# Side chains at the interface of a minibinder and a Wzt domain protein

The starting design was a helical minibinder of 71 residues, lying with its second and third helices across the strands of its target, a Wzt C-terminal domain-containing protein from a Gammaproteobacteria bacterium.

Here is the binder: MKEEFERILEEILELGPENRPYFDALKDYYEEVEEWAREEPENKELFEAIKEEIVDLARDILEIVERRAQQ

And here is the target: MGRGSYRPTDETISTNFEATLVIQEDDQGVLIDTSIAVQSGPQLEWGIWIVPDEYGTYSITARGTALNASGIGKMESVPHVGMLWTEGGEAYITFAIFALRDSHGVRGFVREQASTLTWELALHPQQEVVTGGNVVSIGPRRR

This is the structural model for those sequences.
């Protein structure tokens, strides 16, 4: 579970959101089910699929409520970085994932033409008491 | 590191105009992180590490683009 905010570059007030990530691994890659609740705003959901390639990079596909995007990331060492382009090509999204003491931080921006929206997120792993559940830190897939 | 990064970006674009989205996004990402470092000097080490990973991503993208150009 995480808490974040976003702020358009020319505004002084940030908008808060909460995010829940459920991370699953299999032999084909990593699936992340993301649910975002914007304060006084919409509920957004994305499915994110991350697959390693032969160059040490990762192919990233995101399909969601309002927007589909795909891109590439470097996730062999911390911090992780990546870029995604929306399906129509009108915008792109960047991210960086880095370690904090007992959690992870994520920070990036969305750029559409001359407009930029900066966002950030703090993630804390959750322990599943009954099952081994959704407790997975965001970390390197391999090698 | 910045000089190497700029050379990598030029090589990516020289291999074809279809590579412009990589060039633009990588350049903007690196520059935005430089701005973050100026705004938040207490996190300078983190942002320098992020810039290093952006440069590494650019190197990998150049290799991918070069391989496609050989076909």
């Amino acid at each position: 579970m995480g808490r974040g905010s976003y702020r358009p570059t020319d505004e002084t007030i940030s908008t808060n959101f909460e995010a829940t990530l459920v991370i699953q691994e299999d032999d084909q890659g990593v699936l992340i089910d993301t649910s975002i609740a914007v304060q006084s705003g919409p509920q957004l959901e994305w499915g994110i699929w991350i697959v390693p390639d032969e160059y040490g990079t990762y192919s990233i596909t995101a399909r969601g409520t309002a927007l589909n995007a795909s891109g590439i990331g470097k996730m062999e060492s911390v911090p992780h970085v990546g870029m995604l382009w929306t399906e129509g090509g009108e915008a792109y999204i960047t991210f960086a994932i880095f370690a904090l003491r007992d959690s992870h931080g994520v920070r990036g921006f969305v750029r559409e033409q001359a407009s930029t929206l900066t966002w950030e997120l703090a993630l804390h792993p959750q322990q599943e008491v009954v099952t081994g559940g959704n407790v997975v830190s965001i970390g390197p897939r391999r090698r | 590191m910045k000089e190497e990064f700029e050379r990598i970006l030029e090589e990516i674009l020289e291999l074809g105009p279809e590579n412009r989205p990589y060039f633009d996004a990588l350049k903007d990402y690196y520059e935005e992180v430089e701005e973050w470092a100026r705004e938040e000097p207490e996190n300078k080490e983190l942002f320098e590490a992020i810039k290093e990973e952006i440069v590494d991503l650019a190197r990998d993208i150049l290799e991918i683009v070069e391989r496609r150009a050989q076909q």

Helix 2 ran from the target's Trp85 toward its Arg107, and helix 3 came back from the target's Phe98, over Pro79 and Val81, to Tyr55. All structures and binding outcomes here were computed, and none was measured. Each variant was built on the best design so far, which I'll call the working design.

## The middle of the sheet and its edges

We begin with Tyr29 to Phe, Glu53 to Lys and Glu63 to Gln. The binder's Tyr29 lay against target Val81, Met83, Thr94 and Phe109 and hydrogen-bonded to the backbone of Phe95 and Ala96. Its Glu53 bonded to target Ser77, while Glu63 had no lasting partner.

These substitutions were expected to improve binding, and all three entered the working design. Phe29 rested on target Val81, Thr94 and Phe95, and Lys53 added hydrogen bonds to the backbone of target Ser77 and Pro79. Lysine may suit that loop's carbonyl oxygens, though we can't separate the contributions.

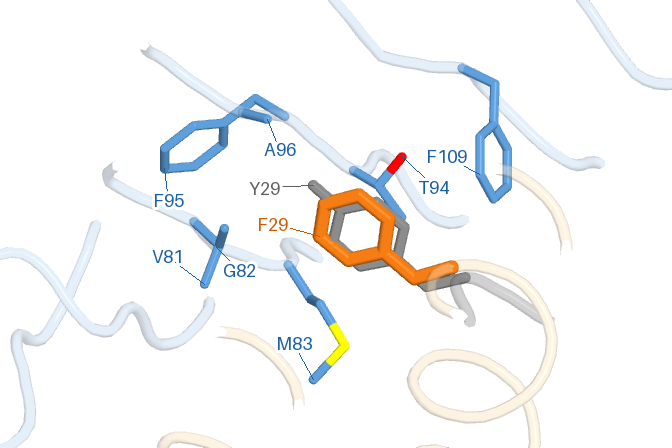
Tyr29 to Phe, with the old side chain gray, the new one orange, and target residues including Val81, Thr94 and Phe95 blue. The close-ups each come from a single predicted structure, whose polar contacts are dashed; only those that persist from model to model count as bonds in the text.

Next came Leu26 to Val, Asp28 to Gln and Phe29 to Val. Near the phenylalanine's site, Leu26 touched target Met83, and Asp28 held a salt bridge to target Arg111. This binder was predicted to engage less tightly than the working design. Val26 still met Met83, but Gln28 offered Arg111 only a hydrogen bond, and Val29 reached only target Thr94. Lost charge and lost bulk could both have mattered.

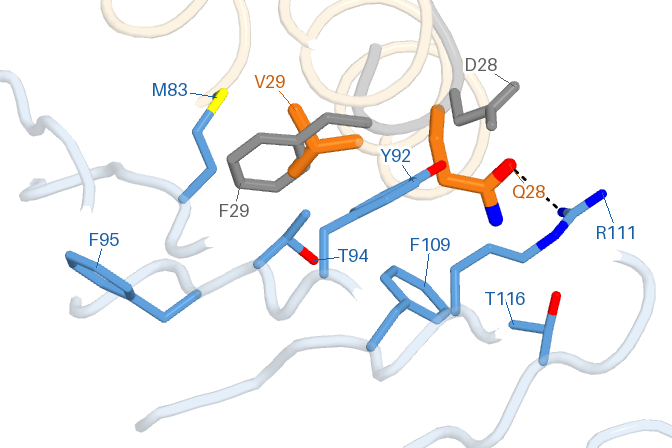
Phe29 to Val and Asp28 to Gln, with target Tyr92, Thr94 and Arg111.

Now take Asp24 to Ile, Leu46 to Asn and Lys53 to Trp. Asp24 grazed target Tyr92, Leu46 leaned on target Phe98, and Lys53 bonded to the Ser77 loop. Predicted affinity fell. Ile24 met Tyr92 and Asn46 bonded to the backbone of target Ala99, but Trp53 covered the loop without hydrogen bonds, a loss the new contacts may not have repaid.

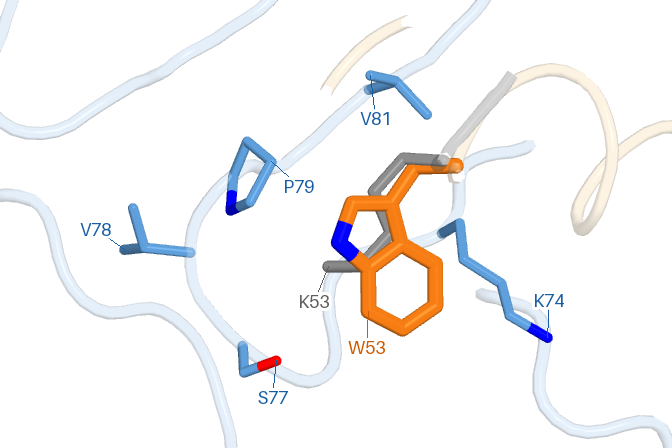
Lys53 to Trp, with target Lys74, Ser77, Pro79 and Val81.

Another variant combined Ala25 to Leu, Phe29 to Leu and Arg67 to Leu. On the target, the alanine touched Met83, Trp85 and Tyr92, the phenylalanine Val81, Thr94 and Phe95, and the arginine Tyr55. In the model, the change seemed to hurt. Leu25 added target Thr94 and Leu67 kept Tyr55, while Leu29 traded Val81 and Phe95 for Phe109. Perhaps leucine could not span the sheet as a ring did.

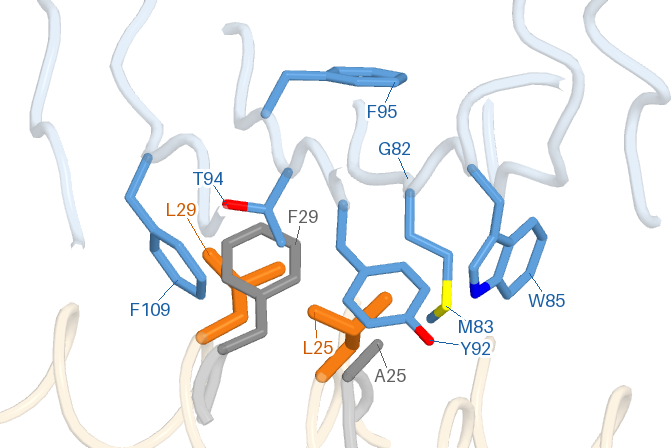
Phe29 to Leu and Ala25 to Leu, with target Met83, Trp85 and Thr94.

## The Pro79 loop and the outer contacts

Then we had Pro21 to Lys, Ala49 to Arg and Lys53 to Gln. The proline sat on target Trp85, and the other two on target Pro79. So, this variant versus the working design: predicted binding was about the same, and nothing was carried forward. All three kept those partners, and Gln53 still bonded to Pro79's backbone, suggesting that a neutral donor could serve there.

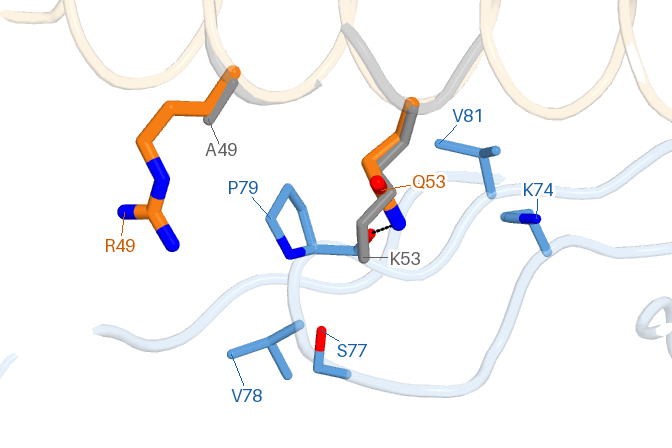
Lys53 to Gln and Ala49 to Arg, with target Ser77, Pro79 and Val81.

Consider Leu26 to Asp, Trp36 to Tyr and Phe47 to Ile. Leu26 touched target Met83, and Trp36 lay against target Arg107, which Phe47 only brushed. These substitutions were expected to weaken binding greatly. The binder could not be placed reliably, so we have no new contacts to read. A charge beside nonpolar Met83 is one plausible cause.

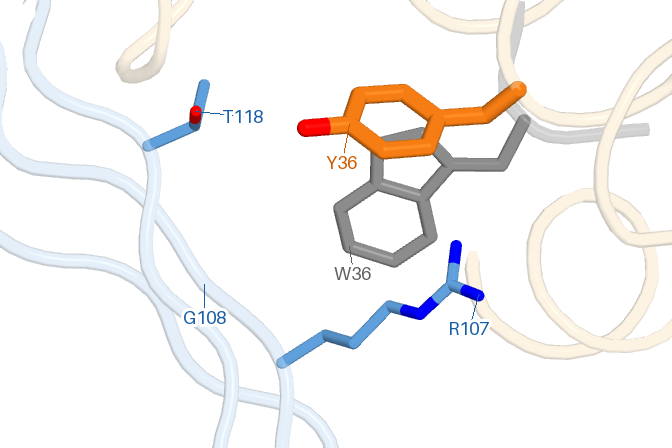
Trp36 to Tyr, laid onto the earlier design's pose, with target Arg107, Gly108 and Thr118.

On helix 3 came Lys53 to Arg, Ile64 to Leu and Arg67 to Tyr. The lysine bonded to the target's Pro79 loop, and the others touched its Tyr55. The binder was modelled to engage about as tightly as the working design, which stayed. Arg53 bonded to the backbone of target Val78 and Pro79, and Leu64 and Tyr67 kept Tyr55, so each probably did its predecessor's job.

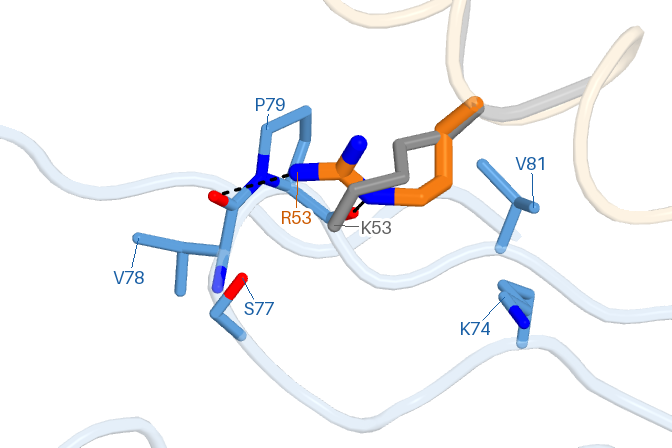
Lys53 to Arg, with target Lys74, Val78 and Pro79.

## The surface from Ile72 to Ala96

The following variant carried Ala25 to Gln, Leu57 to Val and Ile64 to Trp. Ala25 sat among target Met83, Trp85 and Tyr92, Leu57 covered target Ile72 through Lys74, and Ile64 touched target Tyr55. Computed affinity fell. Gln25 bonded to Trp85 but left Met83, Val57 exchanged Gly73 for Val81, and Trp64 moved to Ile72. The binder's Pro21 also lost Trp85, so the altered sizes may have shifted the helices.

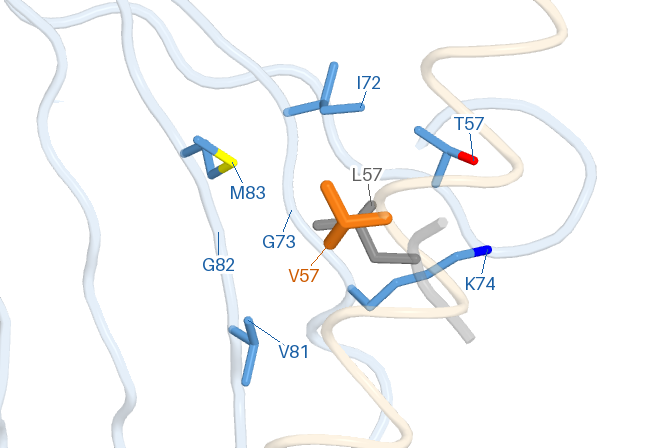
Leu57 to Val, with target Ile72, Gly73, Lys74 and Val81.

Next were Phe29 to Met, Ile50 to Leu and Leu57 to Asn. Phe29 covered target Val81, Thr94 and Phe95, Ile50 target Pro79 and Ala96, and Leu57 the Ile72 strand. The change seemed to hurt predicted binding. Leu50 kept its partners, but Met29 held only Thr94 and Asn57 only Lys74, which probably thinned the nonpolar centre of the interface.

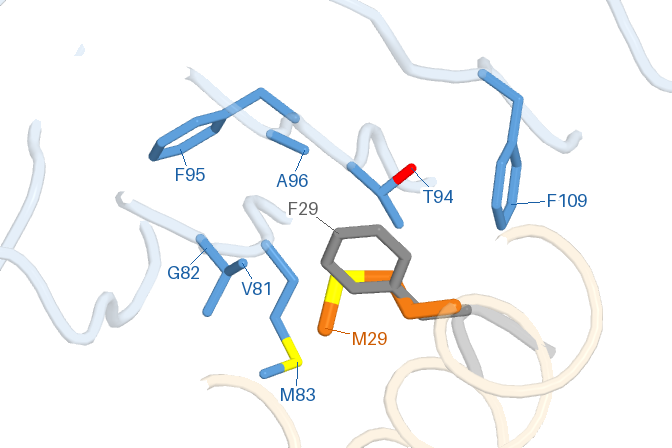
Phe29 to Met, with target Val81, Thr94 and Phe95.

What about Phe29 to Arg, Glu40 to Asp and Lys53 to Glu? The ring lay on the target's sheet, Glu40 formed a salt bridge with its Arg107, and Lys53 bonded to its Pro79 loop. Against the working design, this variant was predicted to bind far more weakly, and no trustworthy arrangement emerged. Glu53 had been accommodated in the starting design, so I'd first suspect burying arginine's charge.

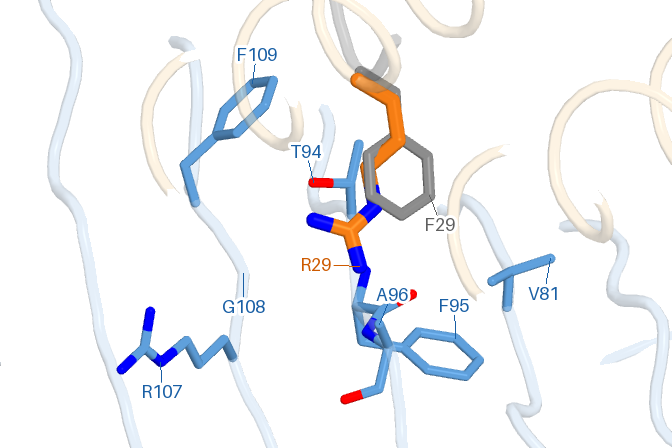
Phe29 to Arg, with target Val81, Thr94, Phe95 and Phe109.

Glu40 to Asp returned with Ile50 to Lys and Ile61 to Lys. Glu40 paired with target Arg107, Ile50 touched target Pro79 and Ala96, and Ile61 target Ile72. The set was expected to weaken binding sharply. The shorter Asp40 lost Arg107, although the binder's Glu39 picked it up. Both lysines stayed against nonpolar partners, where shedding their water was probably costly.

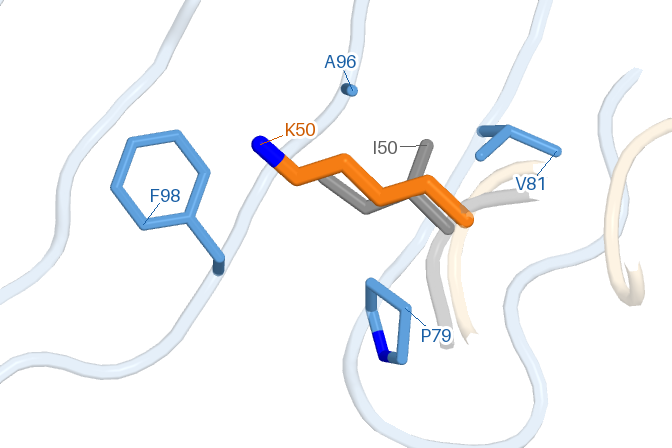
Ile50 to Lys, with target Pro79, Val81, Ala96 and Phe98.

## Around Met83 and Lys74

Then came Tyr22 to Phe, Leu26 to Phe and Lys53 to Gln, at residues touching target Trp85, Met83 and the Pro79 loop, respectively. This binder was predicted to engage less tightly. The new rings kept those partners and Gln53 bonded to Pro79's backbone, but the binder's Ala25 lost Met83. Since Gln53 had been tolerated earlier, crowding by Phe26 is a possible explanation.

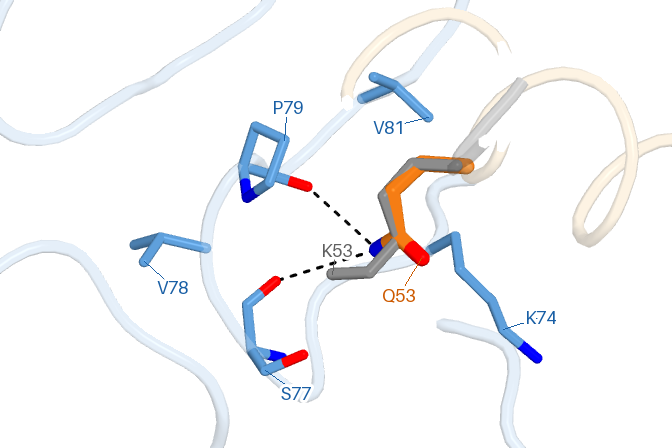
Lys53 to Gln, with target Ser77, Val78 and Pro79.

Now take Glu32 to Lys, Asp56 to Ser and Asp60 to Ser. Glu32 rested on target Phe109 and Asp56 on target Lys74, with which Asp60 formed a salt bridge. Predicted affinity rose, and all three substitutions joined the working design.

Lys32 and Ser56 kept their partners. Ser60 hydrogen-bonded to Lys74 and to the backbone of target Tyr55, while the binder's Leu57 gained target Met83 and its Gln63 gained Tyr55. Smaller side chains may have let helix 3 settle closer, outweighing the lost salt bridge, but no single substitution can take the credit.

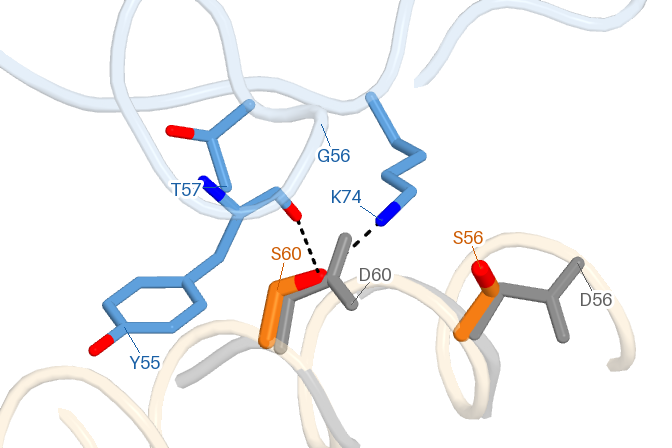
Asp60 to Ser and Asp56 to Ser, with target Tyr55, Thr57 and Lys74.

On that background came Ala25 to Val, Phe29 to Gly and Leu46 to Pro. The old residues touched the target's Trp85 patch, its central strands and its Phe98, respectively. The change seemed to hurt modelled binding badly. Val25 kept its contacts, but Gly29 merely grazed target Phe109, and Pro46 hardly reached Phe98. Besides removing packing, glycine and proline may have destabilized their helices.

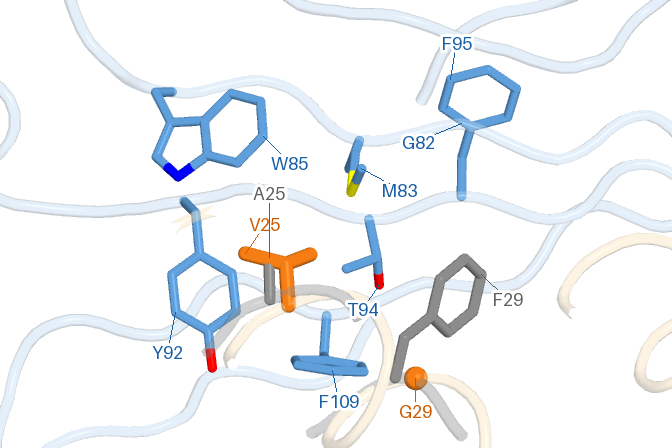
Ala25 to Val and Phe29 to Gly, with target Met83, Trp85, Thr94 and Phe109.

## The two ends, near Arg107 and Tyr55

Another variant had Ala25 to Asn, Trp36 to Gln and Arg67 to Phe. Ala25 touched target Met83, Trp85 and Tyr92, Trp36 covered target Arg107 and Gly108, and Arg67 now formed a salt bridge with target Glu54. Versus the working design, predicted binding was far weaker. Asn25 lost Met83, Gln36 scarcely met Arg107, and Phe67 lay on target Tyr55 without the bridge. Several separate holds had probably loosened together.

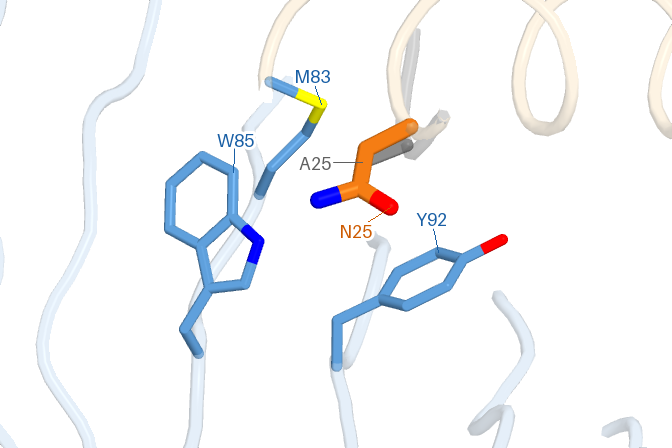
Ala25 to Asn, with target Met83, Trp85 and Tyr92.

Consider Glu40 to Trp, Ile50 to Leu and Gln63 to Tyr. Glu40 paired with target Arg107, Ile50 touched target Pro79 and Ala96, and Gln63 target Tyr55. These substitutions were expected to weaken binding. Leu50 and Tyr63 kept their partners, but Trp40 only skimmed Arg107, and the binder's Ser60 came away from Tyr55. Either loss might account for the result.

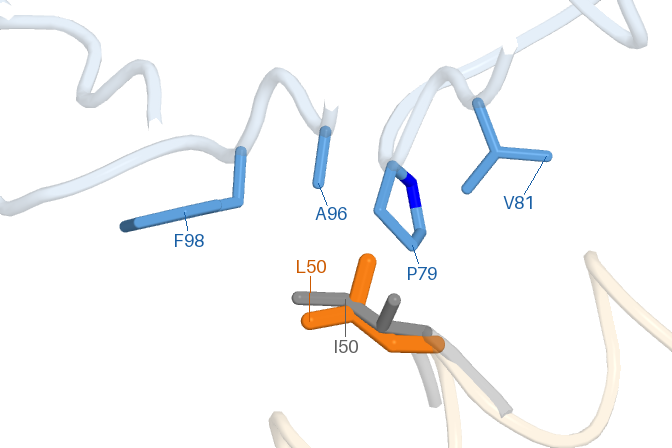
Ile50 to Leu, with target Pro79, Val81, Ala96 and Phe98.

Then we had Leu46 to Tyr, Ser56 to Ala and Ile64 to Phe. Leu46 touched target Phe98, Ser56 target Lys74, and Ile64 target Glu54 and Tyr55. Computed affinity fell. Tyr46 added target Leu100, Ala56 kept Lys74, and Phe64 retained only Tyr55. These modest differences don't clearly explain the drop.

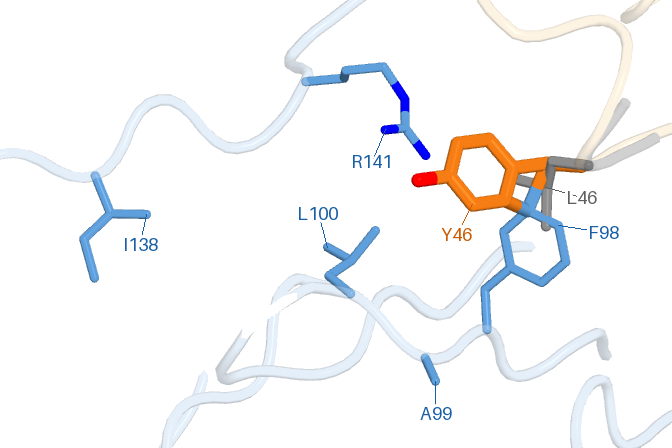
Leu46 to Tyr, with target Phe98, Ala99 and Leu100.

## The whole interface

The best design overall carried Tyr29 to Phe, Glu32 to Lys, Glu53 to Lys, Asp56 to Ser, Asp60 to Ser and Glu63 to Gln. It was predicted to bind far better than the starting design, with a confidently modelled interface.

Here is its sequence: MKEEFERILEEILELGPENRPYFDALKDFYEKVEEWAREEPENKELFEAIKEKIVSLARSILQIVERRAQQ

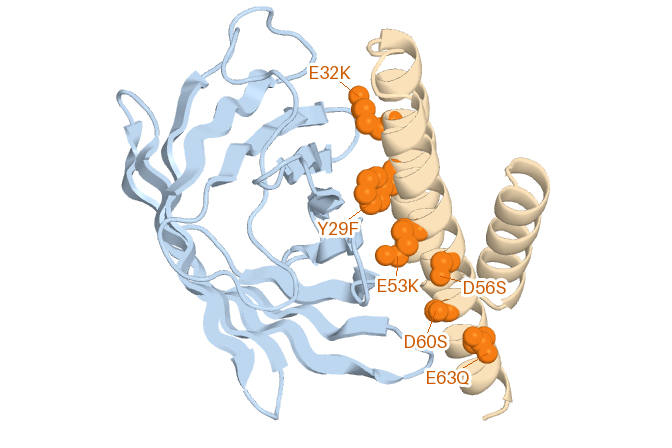
The whole final complex, with the target pale blue, the binder pale orange, and side chains that differ from the start as orange spheres.

So what does this target want? Substitutions always came in groups, so our reading of each position is an inference. In the centre, the predictions favored phenylalanine at binder position 29, a small alanine at 25, and aliphatic side chains at 26, 46, 50, 57 and 61. At 53 they favored a flexible hydrogen-bond donor for the target's Pro79 loop, with lysine kept and arginine or glutamine apparently tolerated. Beside target Lys74, they preferred serines to aspartates at 56 and 60, in company with lysine at 32.

Around the rim, the favored design kept Trp36 and Glu40 against target Arg107, and Asp28 against target Arg111. Binder positions 21, 49, 64 and 67 accepted some changes. The predictions argued against shrinking the ring at 29, putting charges on the nonpolar face, and placing glycine or proline in the midst of the contact helices.